Mutating an antibody Fv against a DUF424 domain-containing protein

The binder covered a mixed surface on a DUF424 domain-containing protein from Nanoarchaeota: a helical stretch where isoleucines lay among lysines and aspartates, and an adjoining strand bearing a tyrosine. None of the binders here was made or tested, so every structure and binding effect is a prediction.

Target sequence: MIFLKKIESKDGLILILCDKDLYGKEFSEGEVVISINDFYIGEEVNEVEPSILEEAIMINAIGKEAIDILIKNSILKDDDIGEIRYVKGVPYIFIVKDEV

Starting antibody Fv: VH: EVQLVESGGGLVKPGGSLKLSCAASGFTYDYFYPSWVRQTPEKRLEWVAMITGREDRIYYPDSVKGRFTISRDNAKNTLYLQMSSLRSEDTAMYYCARHDVLEARMYWGQGTLVTVSA VL: DIQMTQSPASQSASLGESVTITCLASQTIKFNVAWYQQKPGKSPQLLIYAISNAQDGVPSRFSGSGSGTKFSFKISSLQAEDFVSYYCQQLRRPPYTFGGGTKLEIK

Predicted complex (target, then binder):
Amino acid sequence: MIFLKKIESKDGLILILCDKDLYGKEFSEGEVVISINDFYIGEEVNEVEPSILEEAIMINAIGKEAIDILIKNSILKDDDIGEIRYVKGVPYIFIVKDEV
Amino acid sequence: EVQLVESGGGLVKPGGSLKLSCAASGFTYDYFYPSWVRQTPEKRLEWVAMITGREDRIYYPDSVKGRFTISRDNAKNTLYLQMSSLRSEDTAMYYCARHDVLEARMYWGQGTLVTVSA
Amino acid sequence: DIQMTQSPASQSASLGESVTITCLASQTIKFNVAWYQQKPGKSPQLLIYAISNAQDGVPSRFSGSGSGTKFSFKISSLQAEDFVSYYCQQLRRPPYTFGGGTKLEIK
């Protein structure tokens, strides 16, 4: 179960995917701090429509389930896996699509 | 809990063949990057076969290419290494390993010993 | 393939001292380095991943640093059980290659 938040910007669709069970938690390591506050609340889903993932110009994903959705839908491929980052064992990634 | 258990090692003469198996359990995702890694008597760690996640690309170093074949049976959650034309330099502890792409780390079995000796 | 050059190959030290092991990658691996401890007769055990993230249960005397192509693994206040072997590994791009190893010996 994840939160899916859709943000329409002047440049296109932005998606925020965050594992629901991370809500209210804060993770820090060195200079990196991630606080899962109300900004991350969105529609509760287990899956995301592939067309929305493909349309988005930016995707911010936090948590194993959120990132697994990106891998399942081929948004992250084998060559992209090395871009996943971590804070206190929590995986996260920010994707910016260049072709728009 | 993640577990990897290798089997099939043993003593074989040069030119012989062996098939190694690795049973896996406790993995949540089906796209872990399975591999075989060997440790030589000199304690060097060498990868000898790898399957990449969802694209199923297979890699072998030149030292084993054409002699070793990695395969997997996802229904049995088992990884295989078919070894042929074995040489004395193939003597090593053979580990089954899987890359957890969400945590950027590798899980290891306890190994199975292959000894190639006349 | 990305080559990992690990140094030193061996190091002598005393209890309570600190040691640093270095790995150099042949091309950038950004942050995708892991460090393993291997005790005699056992498989490698992960200690540090993604430069500086400690695996659960790893003592605080183990730490990692670096970026890009140069990475360091440090053991502070050496304990008797620390005099074993250590390996780095890159996890940036398949195949996931290893450093040559460092054997830590008690003086």

The prefixes H: and L: mark the binder's heavy and light chains, and unprefixed residues belong to the target. Numbering is sequential along each chain and follows no antibody scheme. Each design was built on the running best, initially the starting Fv, and compared with it.

Introducing asparagine in place of H:Leu102, in CDR-H3, decreased the predicted affinity. The leucine had rested against Lys64 and Ile67, and the variant could not be placed reliably on the target. A polar amide probably made a poor substitute beside an isoleucine and the hydrocarbon stem of a lysine.

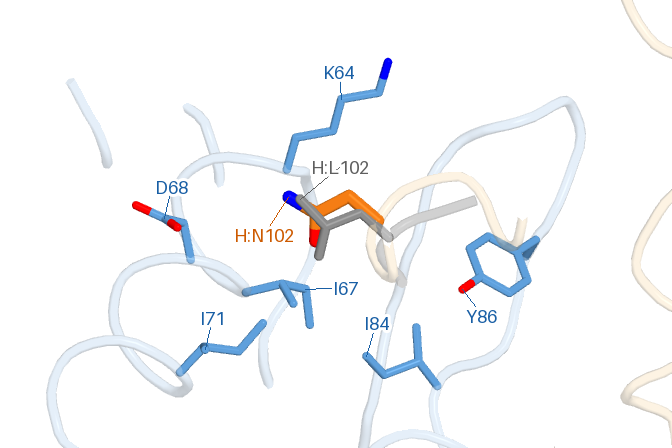
Asparagine in place of H:Leu102 near Lys64 and Ile67, with the old side chain gray, the new one orange and target residues blue. Only one of the repeated predictions is pictured each time, with dashes for its possible hydrogen bonds; the text follows the consensus of the predictions, so the two can differ.

With arginine in place of the framework residue L:Tyr49, the predicted affinity came out about even with the running best. The tyrosine had lain against Tyr86, whereas arginine only grazed Gly89. That aromatic contact seemed dispensable, but the mutation was not kept.

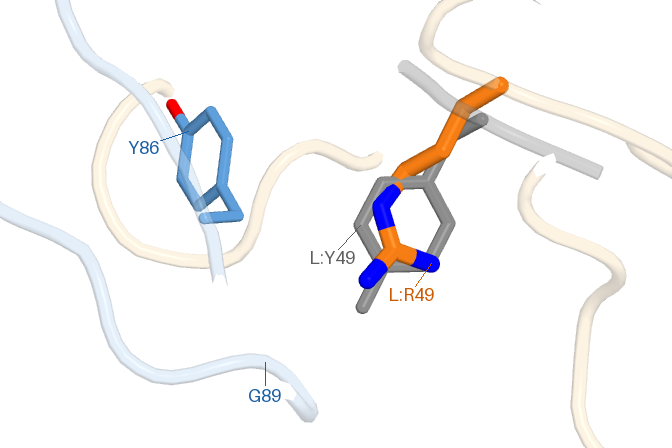
Arginine in place of L:Tyr49, with Tyr86 and Gly89.

Histidine in place of H:Tyr29, aspartate in place of L:Phe31, valine in place of L:Ala50 and arginine in place of L:Asn53 made for a worse predicted binder. The phenylalanine had covered Glu83, Ile84 and Arg85, and the asparagine had hydrogen-bonded to Glu29; the other two were peripheral. The new binding mode was uncertain, though a carboxylate near Glu83 was one plausible liability.

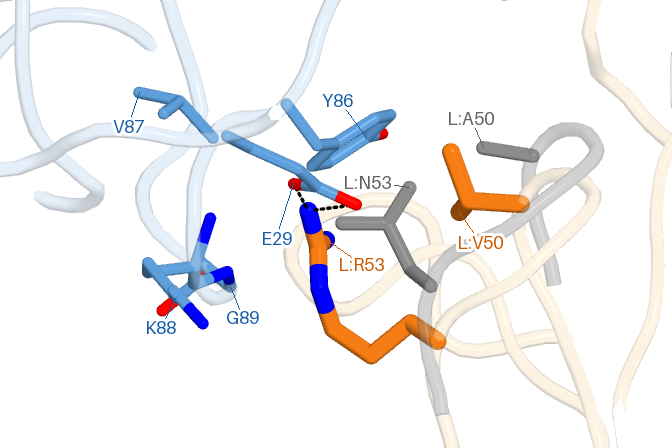
Arginine in place of L:Asn53 and valine in place of L:Ala50, near Glu29 and Tyr86.

A design with aspartate in place of H:Tyr29, tyrosine in place of H:Leu102, glutamate in place of L:Phe31 and tyrosine in place of L:Asn53 lost predicted affinity. No dependable model of the complex emerged. It again put an acid near Glu83 and replaced the leucine beside Ile67, but the effects could not be separated.

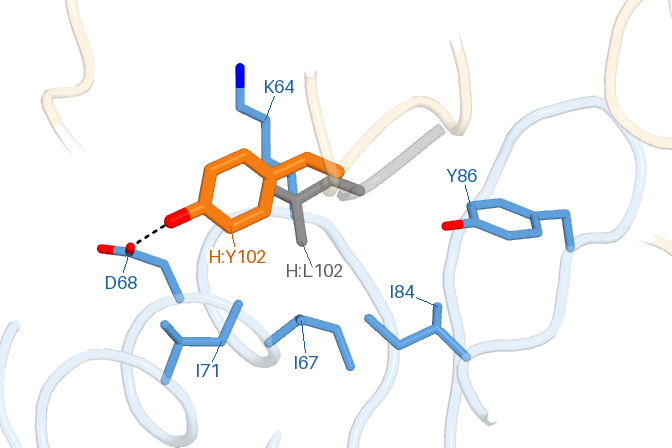
Tyrosine in place of H:Leu102, with Lys64, Ile67 and Asp68.

Introducing histidine in place of H:Tyr29 and glutamine in place of L:Asn53 sharply decreased the predicted affinity. The tyrosine had only brushed Lys64, Glu65 and Asp68, while the asparagine had bonded to Glu29. Glutamine keeps the amide but extends its reach, which may have spoiled the fit. With the pose unresolved, the size of the loss went unexplained.

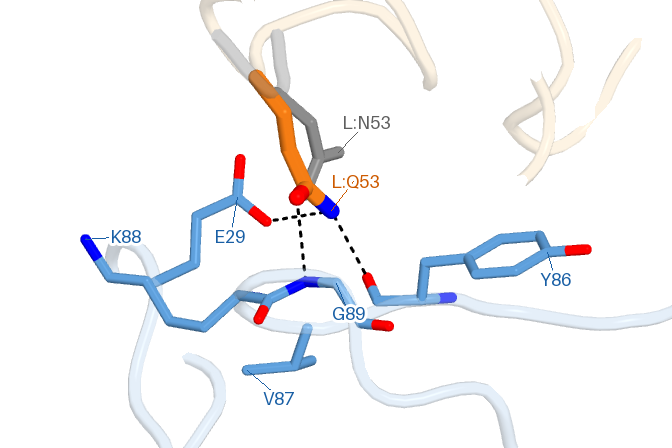
Glutamine in place of L:Asn53, near Glu29 and Tyr86.

With glycine in place of H:Ala104 and asparagine in place of L:Ser52, the predicted affinity came out ahead. The alanine had pressed against Tyr86, which glycine hardly reached, and L:52 stayed at the fringe of Glu29. Elsewhere, H:Arg54 gained a hydrogen bond to the Ile71 backbone, and H:Glu103 stopped leaning on Lys64 while keeping their salt bridge. Glycine may have let CDR-H3 settle differently, though neither mutation was tried alone. Both entered the running best.

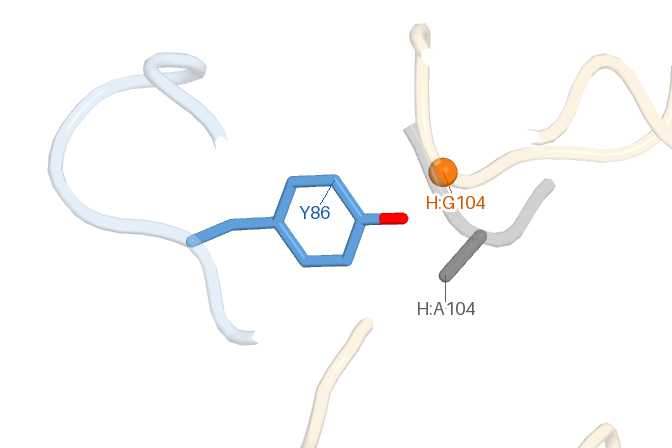
Glycine in place of H:Ala104, beside Tyr86.

Asparagine in place of H:Leu102 and aspartate in place of H:Gly104 made for a much worse predicted binder, with no trustworthy pose. The leucine had by then spanned Lys64, Ile67 and Asp68. Its replacement had already been unfavorable alone, and a charge near the Tyr86 ring may have added to the cost.

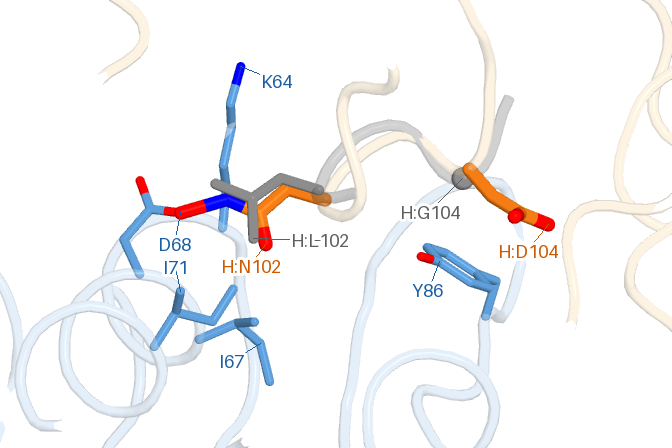
Asparagine in place of H:Leu102 and aspartate in place of H:Gly104, with Lys64, Ile67 and Tyr86.

The design with arginine in place of H:Tyr29, leucine in place of H:Tyr33, isoleucine in place of L:Leu91 and lysine in place of L:Arg92 lost predicted affinity. The new arginine formed a salt bridge with Asp68, and L:91 stayed clear of the target. However, H:33 traded its hydrogen bond and close contact with Asp78 for contact with Ile81, and the lysine kept the Glu83 salt bridge but dropped the bond to the Gly82 backbone. Those losses apparently outweighed the new charge pair.

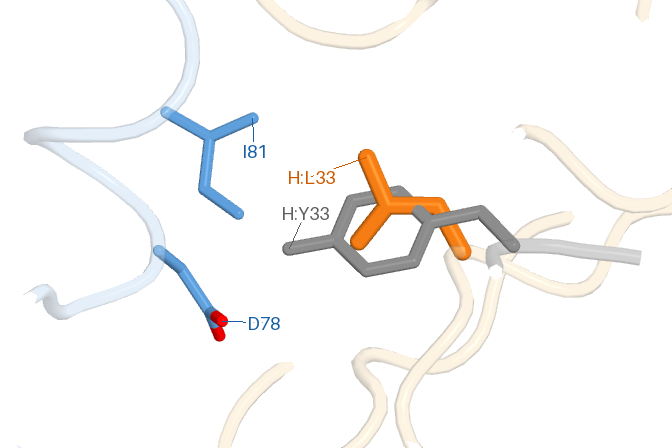
Leucine in place of H:Tyr33, with Asp78 and Ile81.

Introducing lysine in place of H:Arg57, glycine in place of H:Leu102, arginine in place of H:Glu103 and threonine in place of L:Asn32 greatly decreased the predicted affinity. The originals had supplied, respectively, a salt bridge to Asp79, nonpolar cover for Ile67, a salt bridge to Lys64 and a hydrogen bond to the Gly82 backbone. The variant's position was uncertain, but removing the leucine's side chain and putting a positive charge near Lys64 were both plausible costs.

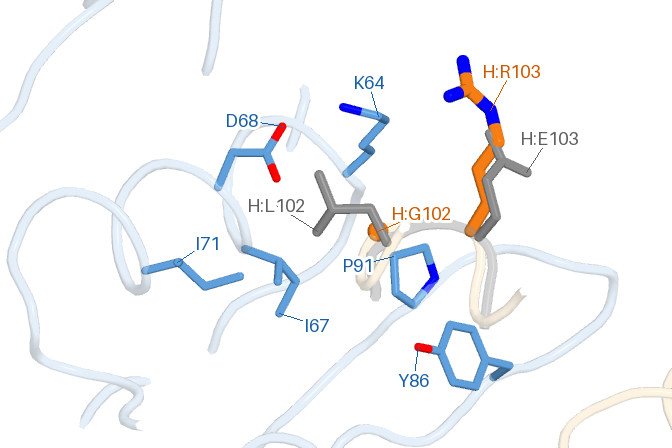
Glycine in place of H:Leu102 and arginine in place of H:Glu103, near Lys64 and Ile67.

With valine in place of H:Tyr31, leucine in place of H:Arg54, serine in place of H:Glu103 and alanine in place of L:Ile51, the predicted affinity came out ahead. Valine kept the tyrosine's contact with Ile71 but not Ile81, serine gave up the Lys64 salt bridge, and L:51 remained off the interface. In CDR-H2, the arginine had hydrogen-bonded to Ser74 and the backbones of Ile71 and Lys72. Leucine instead nestled against Lys77 and Asp78, bonding to Asp78 through its own backbone. H:Thr52 and H:Glu55 also gained contacts with Asp78, suggesting a snugger loop. All four mutations were carried forward.

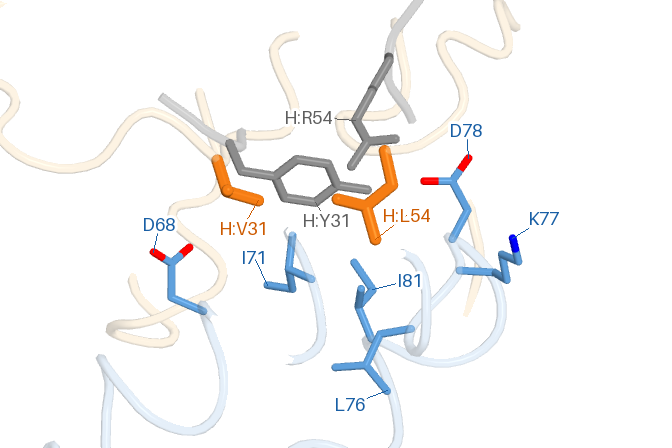
Leucine in place of H:Arg54 and valine in place of H:Tyr31 near Ile71, Lys77 and Asp78, with the old binder superimposed on the new pose.

Serine in place of H:Tyr29, tyrosine in place of H:Thr52, asparagine in place of H:Asp56 and phenylalanine in place of L:Tyr49 made for a worse predicted binder. Phenylalanine preserved the Tyr86 contact, while the serine and asparagine made no lasting contact. The tyrosine at H:52 bonded to the backbone of Asp78, but H:Tyr33 no longer sat snugly against that residue, and H:Leu54 left both it and Lys77. The larger ring may have crowded its neighbors out.

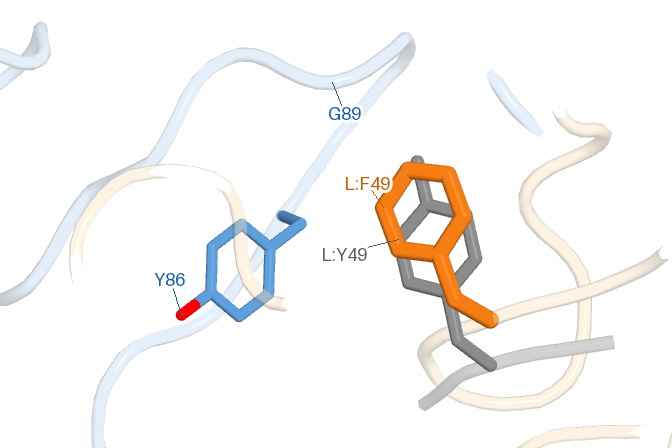
Phenylalanine in place of L:Tyr49, with Tyr86 and Gly89.

The variant with only alanine in place of H:Tyr29, in CDR-H1, roughly kept its predicted affinity. The ring's contact with Lys64 disappeared, and H:Leu54 picked up Ile81. The tyrosine seemed to contribute little on balance, and the running best stood.

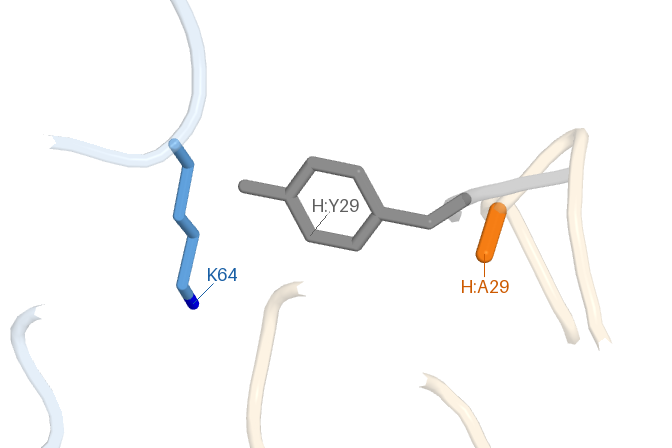
Alanine in place of H:Tyr29, near Lys64.

Introducing arginine in place of H:Leu54, a return to the starting residue, decreased the predicted affinity. Arginine lay against Ile71, abandoning the leucine's contacts with Lys77 and Asp78, and H:Glu55 lost its bond to the Asp78 backbone. This single reversal showed that the leucine mattered in the model, probably by seating CDR-H2 against Asp78.

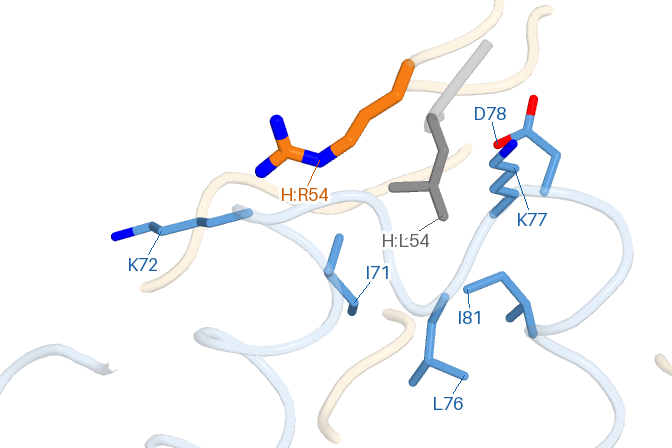
Arginine in place of H:Leu54, with Ile71, Lys77 and Asp78.

With asparagine in place of H:Thr52, methionine in place of H:Ser103, leucine in place of L:Phe31 and isoleucine in place of L:Arg93, the predicted affinity came out far behind. The threonine had hydrogen-bonded to Asp78 and the phenylalanine had covered Ile84 and Arg85, while the other two had scarcely met the target. No pose was convincing, so disruption of those two footholds remained only a likely explanation.

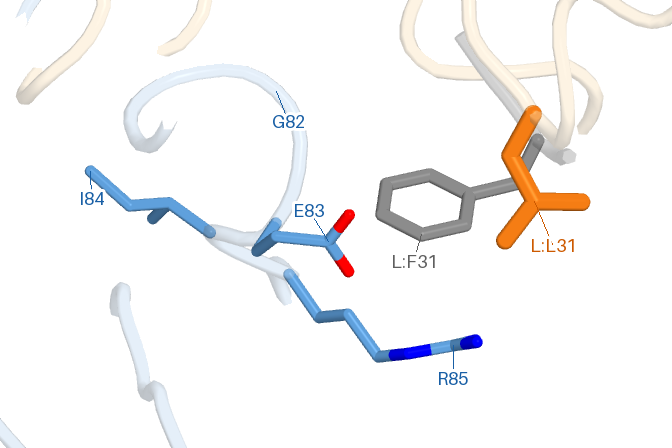
Leucine in place of L:Phe31 near Glu83, Ile84 and Arg85, with the variant superimposed on the earlier design's pose.

Serine in place of H:Tyr29, this time alone, made for a better predicted binder and joined the running best. The Lys64 contact vanished with nothing replacing it, while L:Phe31 regained a contact with Glu83. The contacts did not explain why serine helped when alanine had not; an indirect effect on loop shape was possible. The earlier loss in a design containing this serine presumably came from its companion mutations.

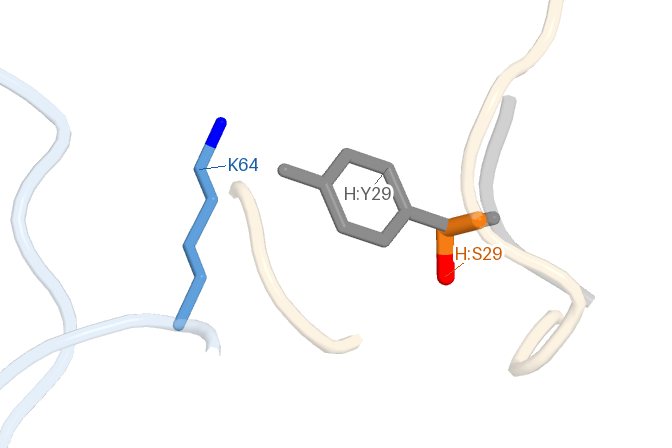
Serine in place of H:Tyr29, near Lys64.

The design with phenylalanine in place of H:Tyr33 and arginine in place of H:His99 lost predicted affinity. Phenylalanine still lay against Asp78 and Ile81 but lacked the hydroxyl that had bonded to Asp78, and H:99 still only skimmed Ile81. Some new contacts formed, but H:Asp30 lost its salt bridge to Lys72 and L:Arg92 its bond to Gly82. As with leucine at H:33, the result suggested that the hydroxyl mattered, without isolating it.

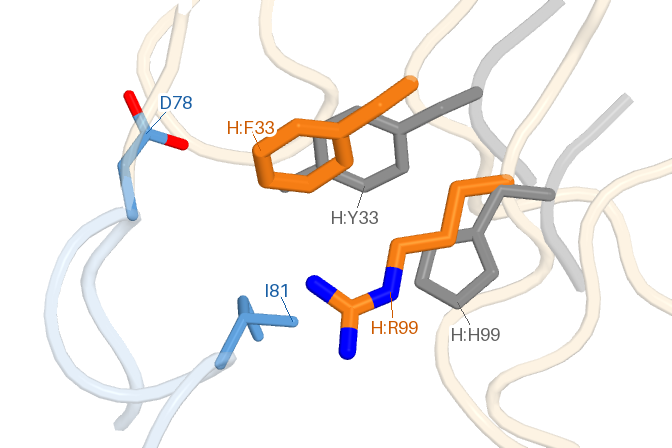
Phenylalanine in place of H:Tyr33 and arginine in place of H:His99, with Asp78 and Ile81.

Introducing arginine in place of H:Leu54 and lysine in place of H:Arg57 steeply decreased the predicted affinity. The leucine had bridged Ile71, Lys77, Asp78 and Ile81, whereas arginine turned toward Ile71 and Lys72 and bonded to their backbones. H:57 was marginal before and after. As in the single reversal, leaving Asp78 seemed costly, and L:Asn53 also lost a bond to the Tyr86 backbone.

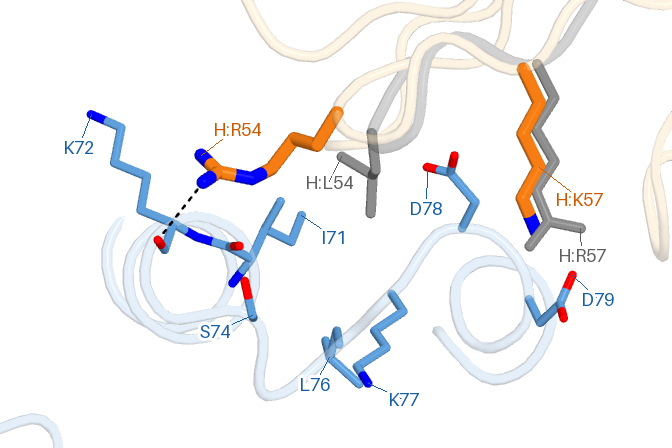
Arginine in place of H:Leu54 and lysine in place of H:Arg57, with Ile71, Lys72, Asp78 and Asp79.

With lysine in place of H:Leu54, methionine in place of H:Val101, glutamine in place of H:Leu102 and serine in place of L:Asn53, the predicted affinity came out far behind. Lysine swung to Lys72, and H:Glu55 lost its hydrogen bonds with Asp78. Methionine kept the valine's contacts and added Ile71, glutamine bonded to Asp68 but left Ile67, and serine exchanged Tyr86 for Glu29. The new polar bonds apparently could not repay the loss of both leucines.

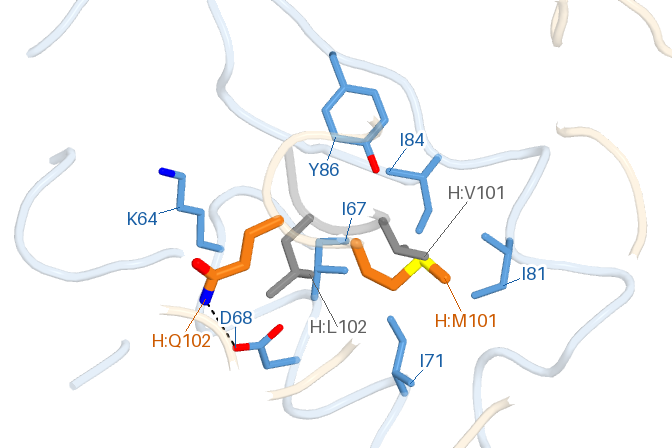
Glutamine in place of H:Leu102 and methionine in place of H:Val101, with Ile67, Asp68, Ile71 and Ile81.

The best design overall carried H:Ser29, H:Val31, H:Leu54, H:Ser103, H:Gly104, L:Ala51 and L:Asn52. It was predicted to bind far better than the starting Fv, with a confidently modelled interface.

Final antibody Fv: VH: EVQLVESGGGLVKPGGSLKLSCAASGFTSDVFYPSWVRQTPEKRLEWVAMITGLEDRIYYPDSVKGRFTISRDNAKNTLYLQMSSLRSEDTAMYYCARHDVLSGRMYWGQGTLVTVSA VL: DIQMTQSPASQSASLGESVTITCLASQTIKFNVAWYQQKPGKSPQLLIYAANNAQDGVPSRFSGSGSGTKFSFKISSLQAEDFVSYYCQQLRRPPYTFGGGTKLEIK

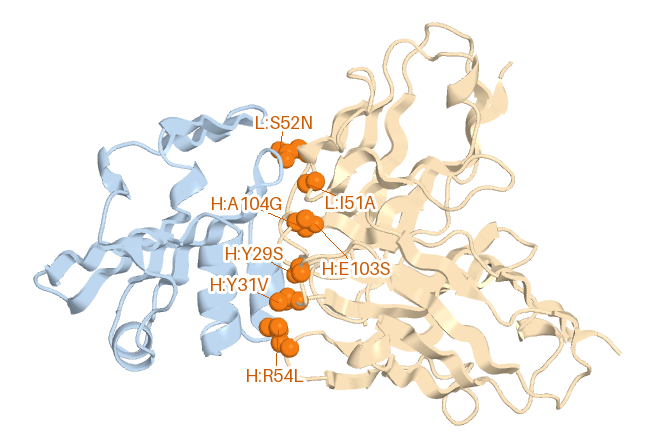
The final complex, with the target pale blue, the binder pale orange and side chains that differ from the start as orange spheres.

For this target, the predictions favored nonpolar side chains against the helical isoleucines: leucine at H:54 beside Ile71 and Ile81, and leucine at H:102 over Ile67, each backed by a single substitution. H:Val31 and H:Val101 filled out that patch. Asp78 was the polar hub, held by the hydroxyls of H:Tyr33 and H:Thr52 and the backbone of CDR-H2. On the light chain, the favored designs retained the L:Phe31 ring over Glu83 to Arg85, positive charges at L:30 and L:92 facing Glu83, and asparagines at L:32 and L:53 bonding to the Gly82 and Tyr86 backbones, although none of these was tested alone. Serine was preferred at H:29, and small residues were accommodated at H:103 and H:104.

The predictions disfavored long cationic side chains at H:54 and polar ones at H:102. More tentatively, they argued against acids at L:31, bulk at H:52 and removal of the H:Tyr33 hydroxyl. An added salt bridge or hydrogen bond did not rescue designs that loosened the fit around Asp78.